# Varying a minibinder against a blue copper domain protein

The target is a blue (type 1) copper domain-containing protein from unclassified Candidatus Rokubacteria.

Target sequence: MRLRGVAIGWAIAVAAATAADAATGVNVQLFQFRPGAIAVKSGERVTWTNQDDIEHTVTAGVPAEPDGRFDFTLDGKGTTASTAFPTPGTYTYFCRRHQHMRGEVKVN

Starting binder sequence: MREEALKLLKKYLLKMHEANNEDEFYEIAGKLMEKILKKFPEKFKEKVDMKLNEIVMEYKEKVESLKNKEEVEEKVNENVKNLDEFLEKLLQ

Structure prediction before any mutation:
């Protein structure tokens, strides 16, 4: 692979999570979590929506060490999962089936 | 269905080699997987998905060490043969 150091702008806009609807959704699309990182306030909910016609998971932790905090299955296109994050912290997650797919929720 | 999948794999693995960064690499891989999976009936999609993911992950690991176009084409053809053999078993 020829990786050139050109920053190509998928700008990760770190939008402060000010409105629950705009900042709390993650699309699971083309074998990616989009956005890959989000920030929410304590107690806010995050909803994952599967846009791929294949099963994905939203599994807390990292592939080598799942941490058991959550493990949602998105069984096909249009399926959703949602959970609230009451405790501040950084919550990483991945798809068990496609382990390059990684995401993060920062809870303030 | 089988022949089309092999042509797509070859085309997209070559495109993935030309990616400028890891995000672009996996974006192209996602398009490949979507296009191939559409060619198969539902009963085969899980197994084809798992095989394609294996190929993409292994290709990612290997492709960074390849030095020239000949080595890349050799690896791509090896992966096409790997998928071909898998599909032969799956579809018989």
């Amino acid at each position: 692979m020829r990786l050139r150091g050109v920053a190509i702008g998928w700008a990760i806009a770190v939008a402060a999570a000010t409105a629950a609807d705009a900042a709390t959704g993650v699309n699971v699309q083309l074998f990616q979590f989009r956005p890959g990182a989000i920030a929410v306030k304590s107690g806010e909910r995050v909803t994952w929506t599967n846009q791929d016609d294949i099963e994905h998971t939203v599994t807390a932790g990292v592939p080598a060490e799942p941490d058991g905090r959550f493990d949602f299955t998105l069984d096909g296109k249009g399926t959703t999962a949602s959970t609230a994050f009451p405790t501040p912290g950084t919550y990483t997650y991945f798809c068990r089936r496609h382990q390059h797919m990684r995401g993060e929720v920062k809870v303030n | 269905m089988r022949e089309e999948a092999l042509k797509l794999l070859k085309k997209y693995l070559l495109k993935m080699h030309e990616a400028n960064n890891e995000d672009e690499f996996y974006e192209i891989a996602g398009k490949l997987m979507e296009k191939i999976l559409k060619k198969f009936p539902e009963k085969f999609k899980e197994k084809v998905d798992m095989k394609l993911n294996e190929i993409v992950m292994e290709y990612k690991e290997k492709v960074e060490s390849l030095k020239n176009k000949e080595e890349v084409e050799e690896k791509v053809n090896e992966n096409v043969k790997n998928l071909d053999e898998f599909l032969e078993k799956l579809l018989q």

All structures and binding outcomes described here come from computation, and none has been measured.

## Mutant 1: M33I and E64M

Met33, in the binder's second helix, rests against target Phe31, while the binder's loop residue Glu64 has no lasting contact with the target. What happens when they become isoleucine and methionine, respectively?

Result: The calculation strongly disfavors this mutant, finding no reliable placement on the target, and the starting design stays. Branched isoleucine may fit Phe31 less well than flexible methionine, but the effects of the two changes cannot be separated.

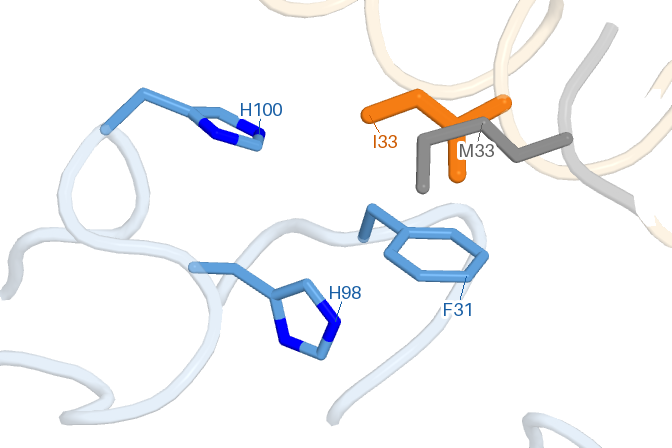
M33I is shown with the old side chain in gray, the new one in orange, and target Phe31, His98 and His100 in blue. Here and below, any dashes link polar atoms that lie close in one sampled model; only those that persist from model to model count as bonds in the text.

## Mutant 2: L37P and N53L

Binder Leu37, in the second helix, grazes target Phe31 and Ile54. Binder Asn53, in the third, hydrogen-bonds to the backbone of target Arg97 and lies against His98. How do proline at 37 and leucine at 53 fare?

Result: The predicted effect is strongly negative, and no convincing complex forms. Proline lacks the backbone NH that a helix uses for hydrogen bonding and may distort the second helix, though the change at 53 could also contribute.

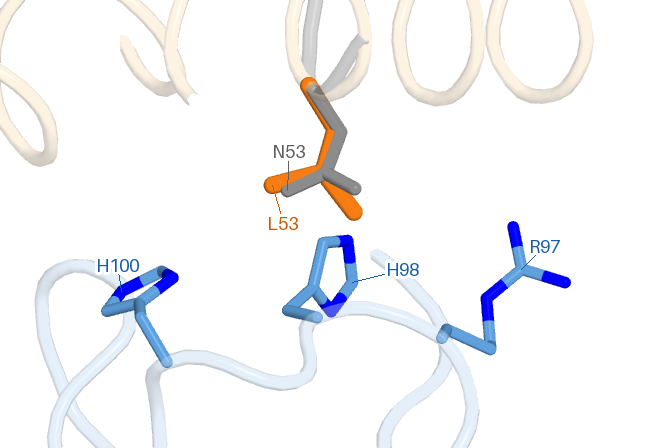
N53L is laid onto the earlier design's pose, beside target Arg97, His98 and His100.

## Mutant 3: E34V and N53F

Binder Glu34, in the second helix, touches target Leu30, and binder Asn53 meets target Arg97 and His98. What if both polar residues turn hydrophobic, with valine at 34 and phenylalanine at 53?

Result: The pair is favored by the calculation, and this becomes the best design so far. Val34 contacts target Leu30 and Phe31, while Phe53 gives up the backbone hydrogen bond and lies against target His98 and His100. Broader nonpolar packing is a plausible reason, but this mutant alone cannot assign the credit.

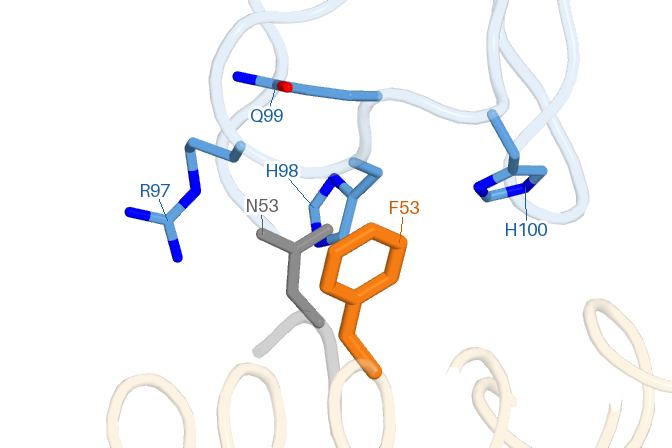
N53F appears with target Arg97, His98, Gln99 and His100.

## Mutant 4: Y26Q and K31L

In the binder's second helix, Tyr26 leans on target His100 and Lys31 on target Leu30. What follows from glutamine at 26 and leucine at 31?

Result: This mutant is strongly disfavored relative to the best design so far. Leu31 still touches target Leu30, but Gln26 only brushes target Gln32. The lost aromatic packing is the likelier cause, although neither change is tested alone.

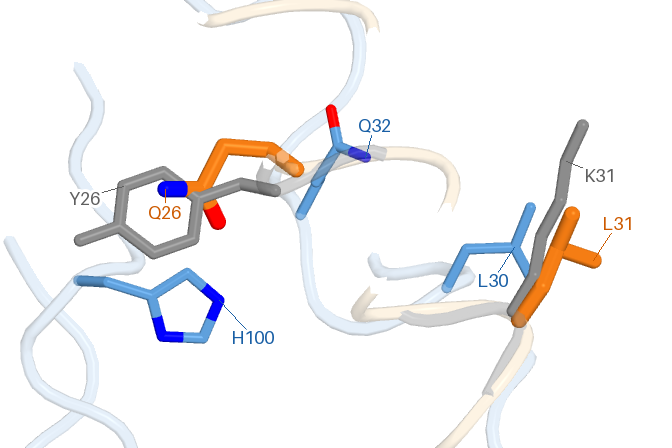
Y26Q and K31L are drawn with target Leu30, Gln32 and His100.

## Mutant 5: G30E

Gly30, in the binder's second helix, has no side chain and scarcely reaches target Leu30 and Phe31. What does a glutamate do here?

Result: The predicted effect is positive, and G30E is carried forward. Glu30 packs against target Phe31 and Asp52 and hydrogen-bonds to the backbone of Asp53. Filling this space seems to outweigh placing a negative charge near both aspartates.

The binder also shifts. Its Asp23 now touches target Leu30 and forms a salt bridge with target Arg34, and its Tyr26 moves from target His100 to target Leu30, which binder Lys31 and Val34 leave.

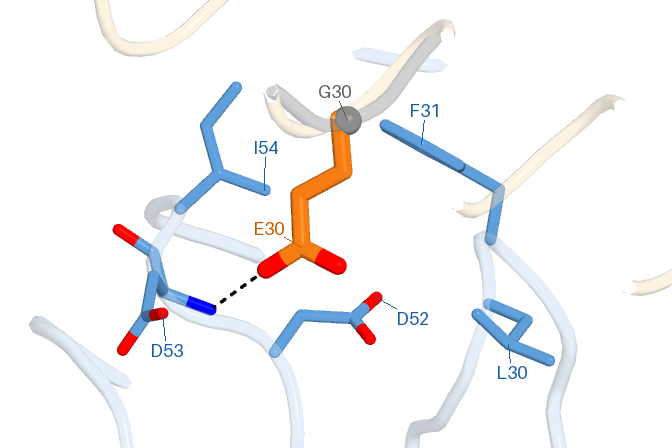
G30E is shown near target Leu30, Phe31, Asp52, Asp53 and Ile54, with the old binder laid onto the new pose.

## Mutant 6: E46Q and F53K

Binder Glu46, in the third helix, forms a salt bridge with target Arg96 and touches Arg97. Binder Phe53 sits among target Phe31, His98 and His100. How does the interface respond to glutamine at 46 and lysine at 53?

Result: The calculation strongly disfavors the pair and cannot place the binder with confidence. Lysine may be a poor occupant of a site lined with rings, and glutamine cannot keep the salt bridge, so either could be responsible on this evidence.

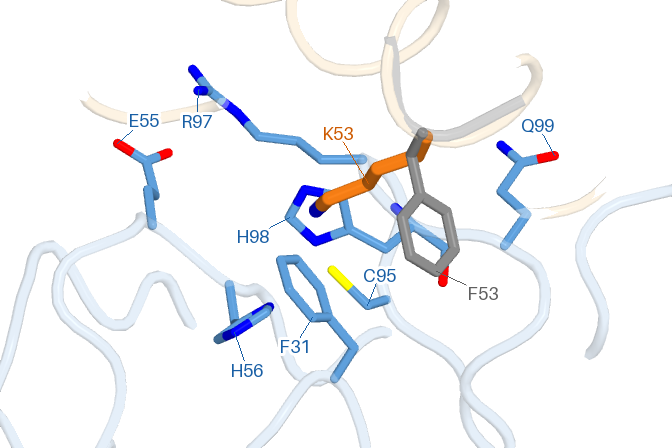
F53K is laid onto the earlier design's pose, among target residues including Phe31, Arg97 and His98.

## Mutant 7: F53N

Suppose binder Phe53, which contacts target Phe31, His98 and His100, returns to asparagine with nothing else altered. Which way does the prediction move?

Result: The reversal is disfavored. Asn53 touches target His98 and hydrogen-bonds to His100, but does not reach Phe31. This isolates position 53 and suggests that the ring's packing is worth more than the hydrogen bond.

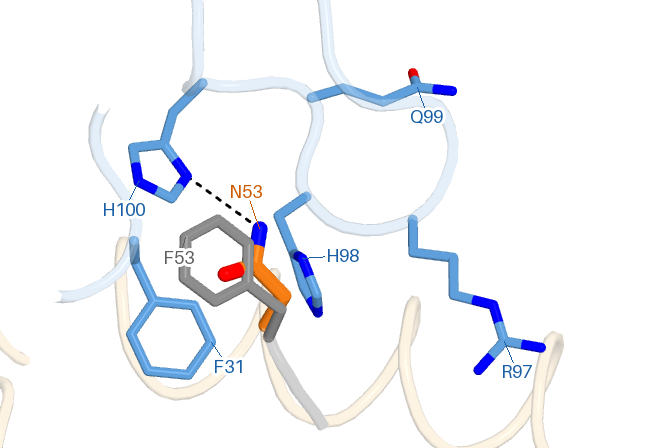
F53N is seen with target Phe31, Arg97, His98, Gln99 and His100.

## Mutant 8: F53L

Leucine is hydrophobic but has no ring. What happens when it takes the place of binder Phe53 against target Phe31, His98 and His100?

Result: The predicted effect is negative, so Phe53 stays. Leu53 touches the same target residues, which means the contacts alone do not explain the drop. A broad, flat side chain may simply fit these rings more closely.

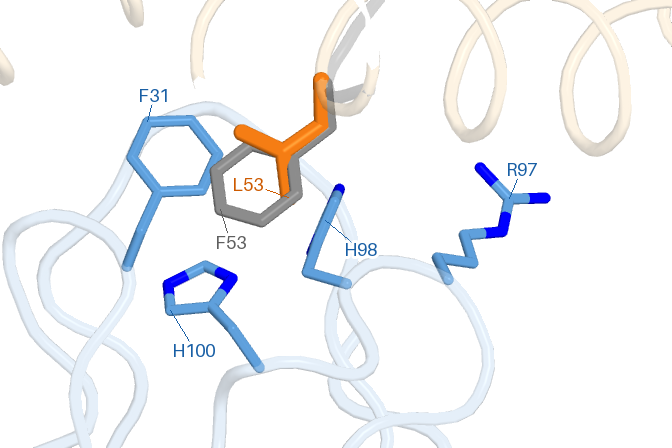
F53L is shown with target Phe31, Arg97, His98 and His100, the old binder laid onto the new pose.

## Mutant 9: D49E

Binder Asp49, in the third helix, lies against target Arg97 and His98, making a salt bridge to the first and a hydrogen bond to the second. What comes of keeping the charge while adding one methylene group?

Result: The calculation strongly disfavors the change. Glu49 keeps those interactions and also touches target Ile54, while binder Val34 loses target Asp53. These contacts hardly account for so large a penalty, though the site may be too tight for the longer acid.

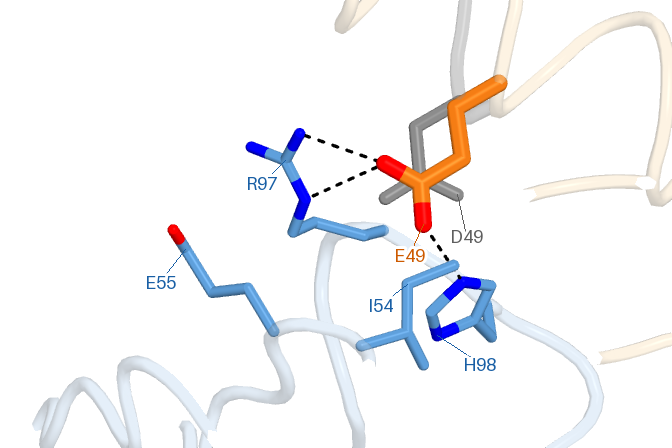
D49E appears beside target Ile54, Glu55, Arg97 and His98.

## Mutant 10: E30L

Binder Glu30 packs against target Phe31 and Asp52 and hydrogen-bonds to the backbone of Asp53, with its charge near both aspartates. How does leucine compare?

Result: Leucine is favored by the calculation and joins the best design so far. Binder Leu30 keeps the packing with target Phe31 and Asp52 and adds Ile54, while binder Val34 leaves target Asp53. Relief of charge repulsion and added hydrophobic contact probably more than repay the lost hydrogen bond.

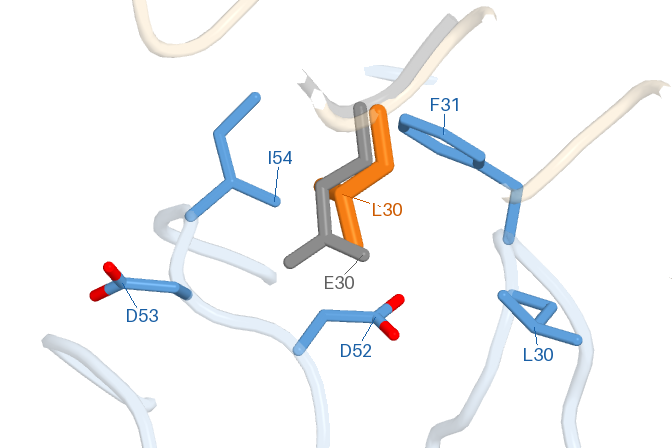
E30L is drawn with target Leu30, Phe31, Asp52, Asp53 and Ile54.

## Mutant 11: D23S and L30Y

Binder Asp23, in the second helix, touches target Leu30 and pairs with Arg34. The binder's own Leu30 covers target Phe31, Asp52 and Ile54. What do serine at 23 and tyrosine at 30 bring?

Result: Together they have a negative predicted effect. Tyr30 adds contact with target Leu30 and a hydrogen bond to the Asp53 backbone, but Ser23 has no steady partner. Other contacts rearrange, and binder Glu46 loses its salt bridge. The cost could come from losing the pairing with Arg34, from accommodating the larger ring, or both.

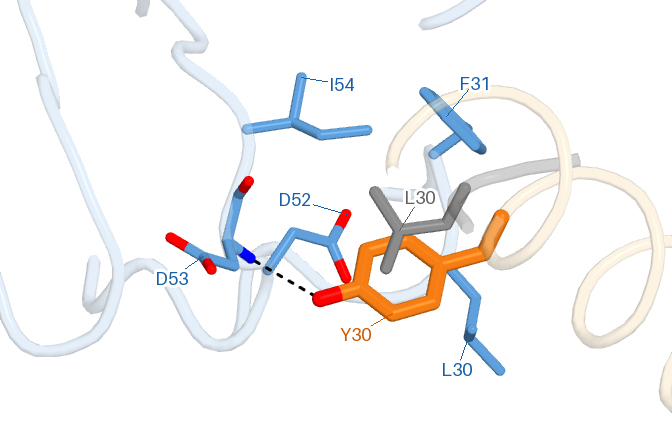
L30Y is shown among target Leu30, Phe31, Asp52, Asp53 and Ile54.

## Mutant 12: E46Y

Binder Glu46 pairs its charge with target Arg96 and rests on Arg97. What if an uncharged, aromatic tyrosine stands there?

Result: The predicted effect is about neutral, and the change is not kept. Tyr46 still rests on target Arg97 but makes no salt bridge. That bridge may contribute little, as is common for charge pairs exposed to water.

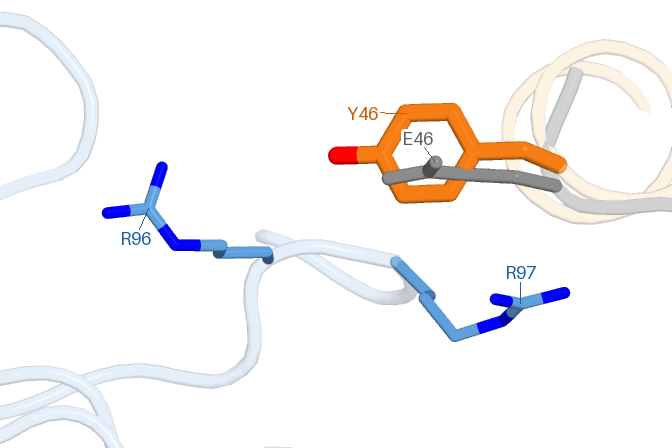
E46Y is seen with target Arg96 and Arg97.

## Mutant 13: D49Y

Now tyrosine replaces binder Asp49, the acid that bonds with target Arg97 and His98. How is it received at this position?

Result: It is strongly disfavored, and the calculation yields no dependable binding arrangement. Tyrosine removes the charge and adds considerable bulk, which probably overfills a site suited to a short acid.

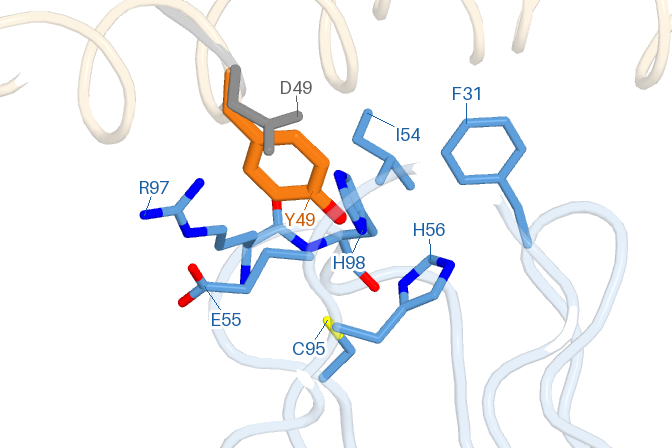
D49Y is laid onto the earlier design's pose, near target residues including Ile54, Arg97 and His98.

## Mutant 14: E46Q

Glutamine has nearly the shape of binder Glu46 without the charge. What does this change do on its own, where the glutamate meets target Arg96 and Arg97?

Result: The calculation neither favors nor disfavors it, and Glu46 stays. Gln46 keeps the contact with target Arg97, so the salt bridge again looks dispensable. This points to F53K as the main problem in mutant 6, although that design differs at position 30.

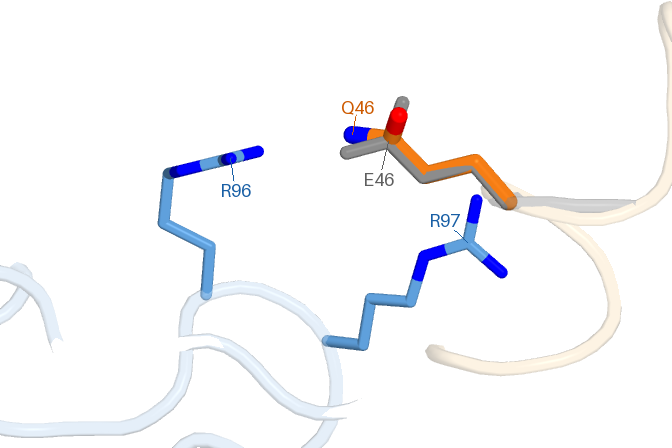
E46Q is shown with target Arg96 and Arg97, the old binder laid onto the new pose.

## Mutant 15: M50D

Binder Met50, in the third helix, lies against target Arg97. What happens when a negatively charged aspartate is put beside that arginine?

Result: The predicted effect is large and negative, with no trustworthy placement of the binder. Methionine can pack along an arginine's hydrocarbon stem, and short, charged aspartate probably loses such packing. It may also weaken the helix.

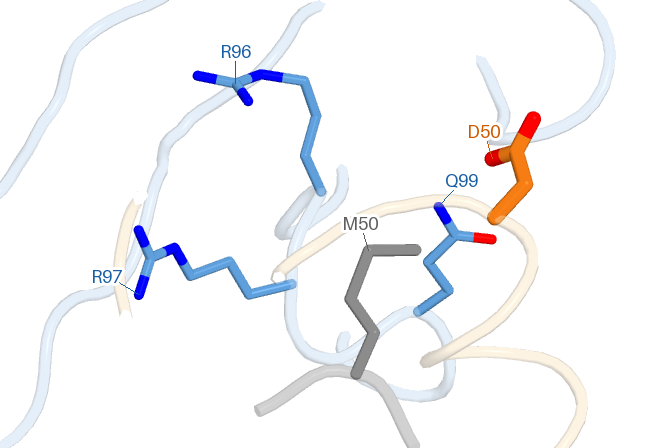
M50D is laid onto the earlier design's pose, beside target Arg96, Arg97 and Gln99.

## Mutant 16: L30Y and D49S

Binder Leu30 contacts target Phe31, Asp52 and Ile54, and binder Asp49 engages target Arg97 and His98. What is the effect of a larger tyrosine at 30 with a smaller serine at 49?

Result: The combination is strongly disfavored by the calculation. Tyr30 makes the same contacts as in mutant 11, while binder Asp23 and Tyr26 lose packing against target Leu30. Ser49 keeps only the hydrogen bond to target His98. Losing the hold on Arg97 is a likely cause, given how sensitive position 49 is, but tyrosine may share the blame.

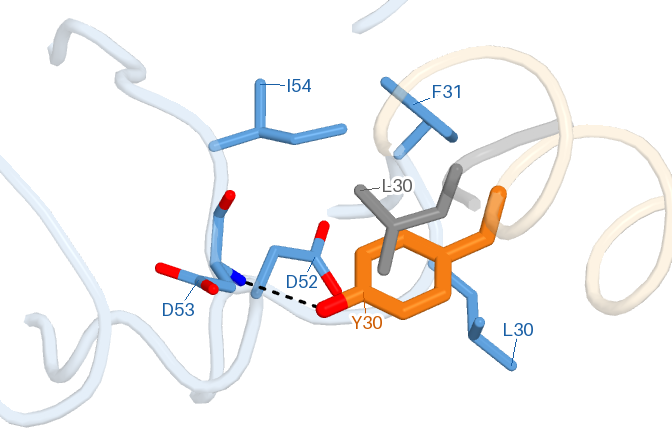
L30Y appears with target Leu30, Phe31, Asp52, Asp53 and Ile54.

## Mutant 17: K45E

Binder Lys45, in the third helix, makes only glancing contact with target Arg97. What does reversing its charge do?

Result: The prediction is essentially unchanged, and Lys45 is retained. Glu45 also just skims target Arg97, so the position is probably too peripheral for its charge to matter.

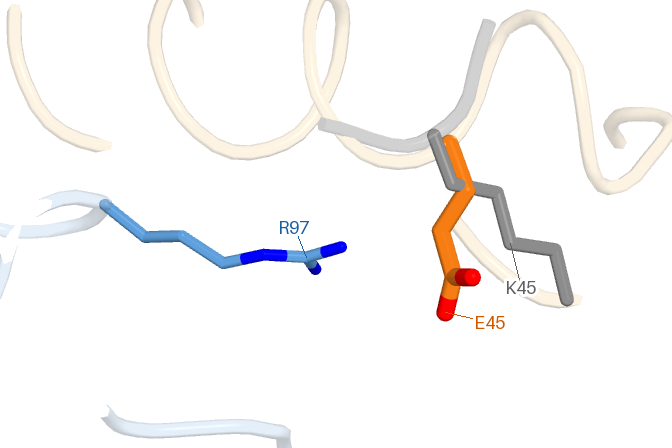
K45E is drawn next to target Arg97.

## Mutant 18: L30S

Binder Leu30 spans target Phe31, Asp52 and Ile54. How does a small, polar serine fare in its place?

Result: Serine is disfavored by the calculation. It touches only target Phe31, and binder Leu37 loses target Ile54, although binder Val34 picks up target Asp53 and Ile54. Like glycine, serine seems too small to cover this patch.

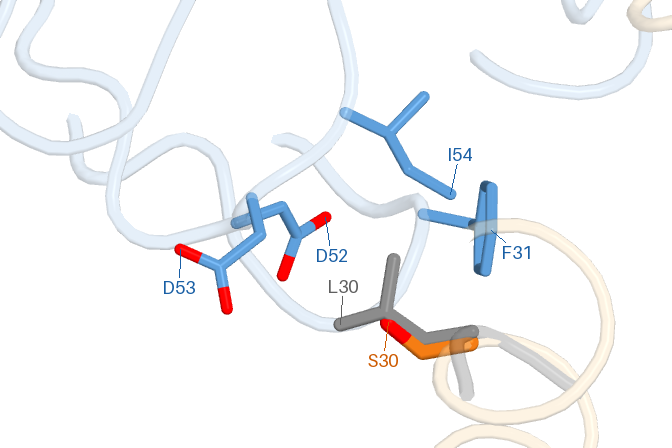
L30S is seen with target Phe31, Asp52, Asp53 and Ile54.

## Mutant 19: Y26F and L30R

Binder Tyr26 lies on target Leu30 and Phe31, and binder Leu30 on target Phe31, Asp52 and Ile54. What if position 26 loses its hydroxyl and position 30 becomes arginine?

Result: The calculation shows no real preference, and neither change is adopted. Phe26 keeps the tyrosine's contacts. Arg30 packs against target Phe31 and Asp52 and trades Ile54 for a salt bridge with Asp53, while binder Phe53 loses target His100. Gains and losses may roughly cancel, though the two changes are not separated.

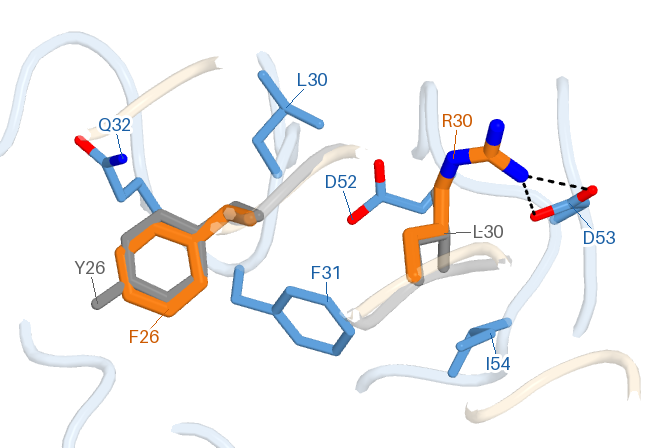
L30R and Y26F are shown with target Leu30, Phe31, Gln32, Asp52, Asp53 and Ile54.

## The design with G30L, E34V and N53F

The best design overall is mutant 10, which differs from the start by G30L, E34V and N53F. The calculation strongly favors it over the starting design.

Final binder sequence: MREEALKLLKKYLLKMHEANNEDEFYEIALKLMVKILKKFPEKFKEKVDMKLFEIVMEYKEKVESLKNKEEVEEKVNENVKNLDEFLEKLLQ

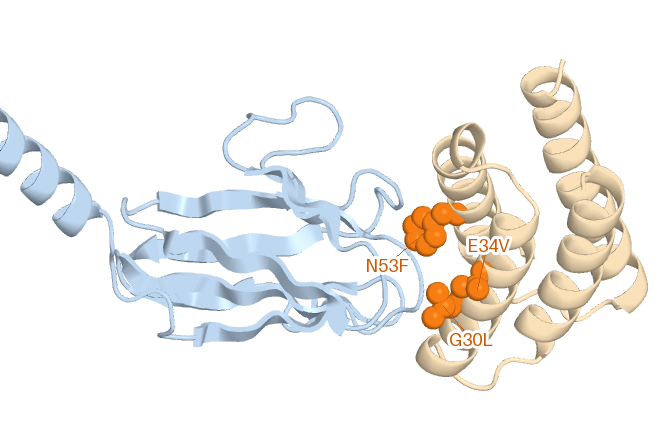
The whole final complex is shown with the target in pale blue, the binder in pale orange, and side chains that differ from the start as orange spheres.

## What does this target want from a binder?

The predictions favor two helices laid across a site made mostly of target loops. On the binder's third helix, they favor an aromatic ring at 53, against target Phe31, His98 and His100, and a short acid at 49, bonded to target Arg97 and His98. At 50 they much prefer methionine to aspartate beside target Arg97.

On the second helix, they favor a side chain at 30 long enough to cover target Phe31 and Asp52, preferably without a negative charge. Leucine serves, and arginine does about as well alongside Y26F. An aromatic residue at 26, methionine at 33 and aspartate at 23 also look useful, but that evidence comes from paired changes. The separate contribution of Val34 is unknown.

The predictions argue against enlarging Asp49, shrinking the side chain at 30, removing the ring at 53 and, probably, putting proline into an interface helix. Binder positions 45 and 46 tolerate the single changes tried. An opposite charge near a target arginine is therefore no guarantee of better predicted binding, and the size and fit of the side chain appear to count for more.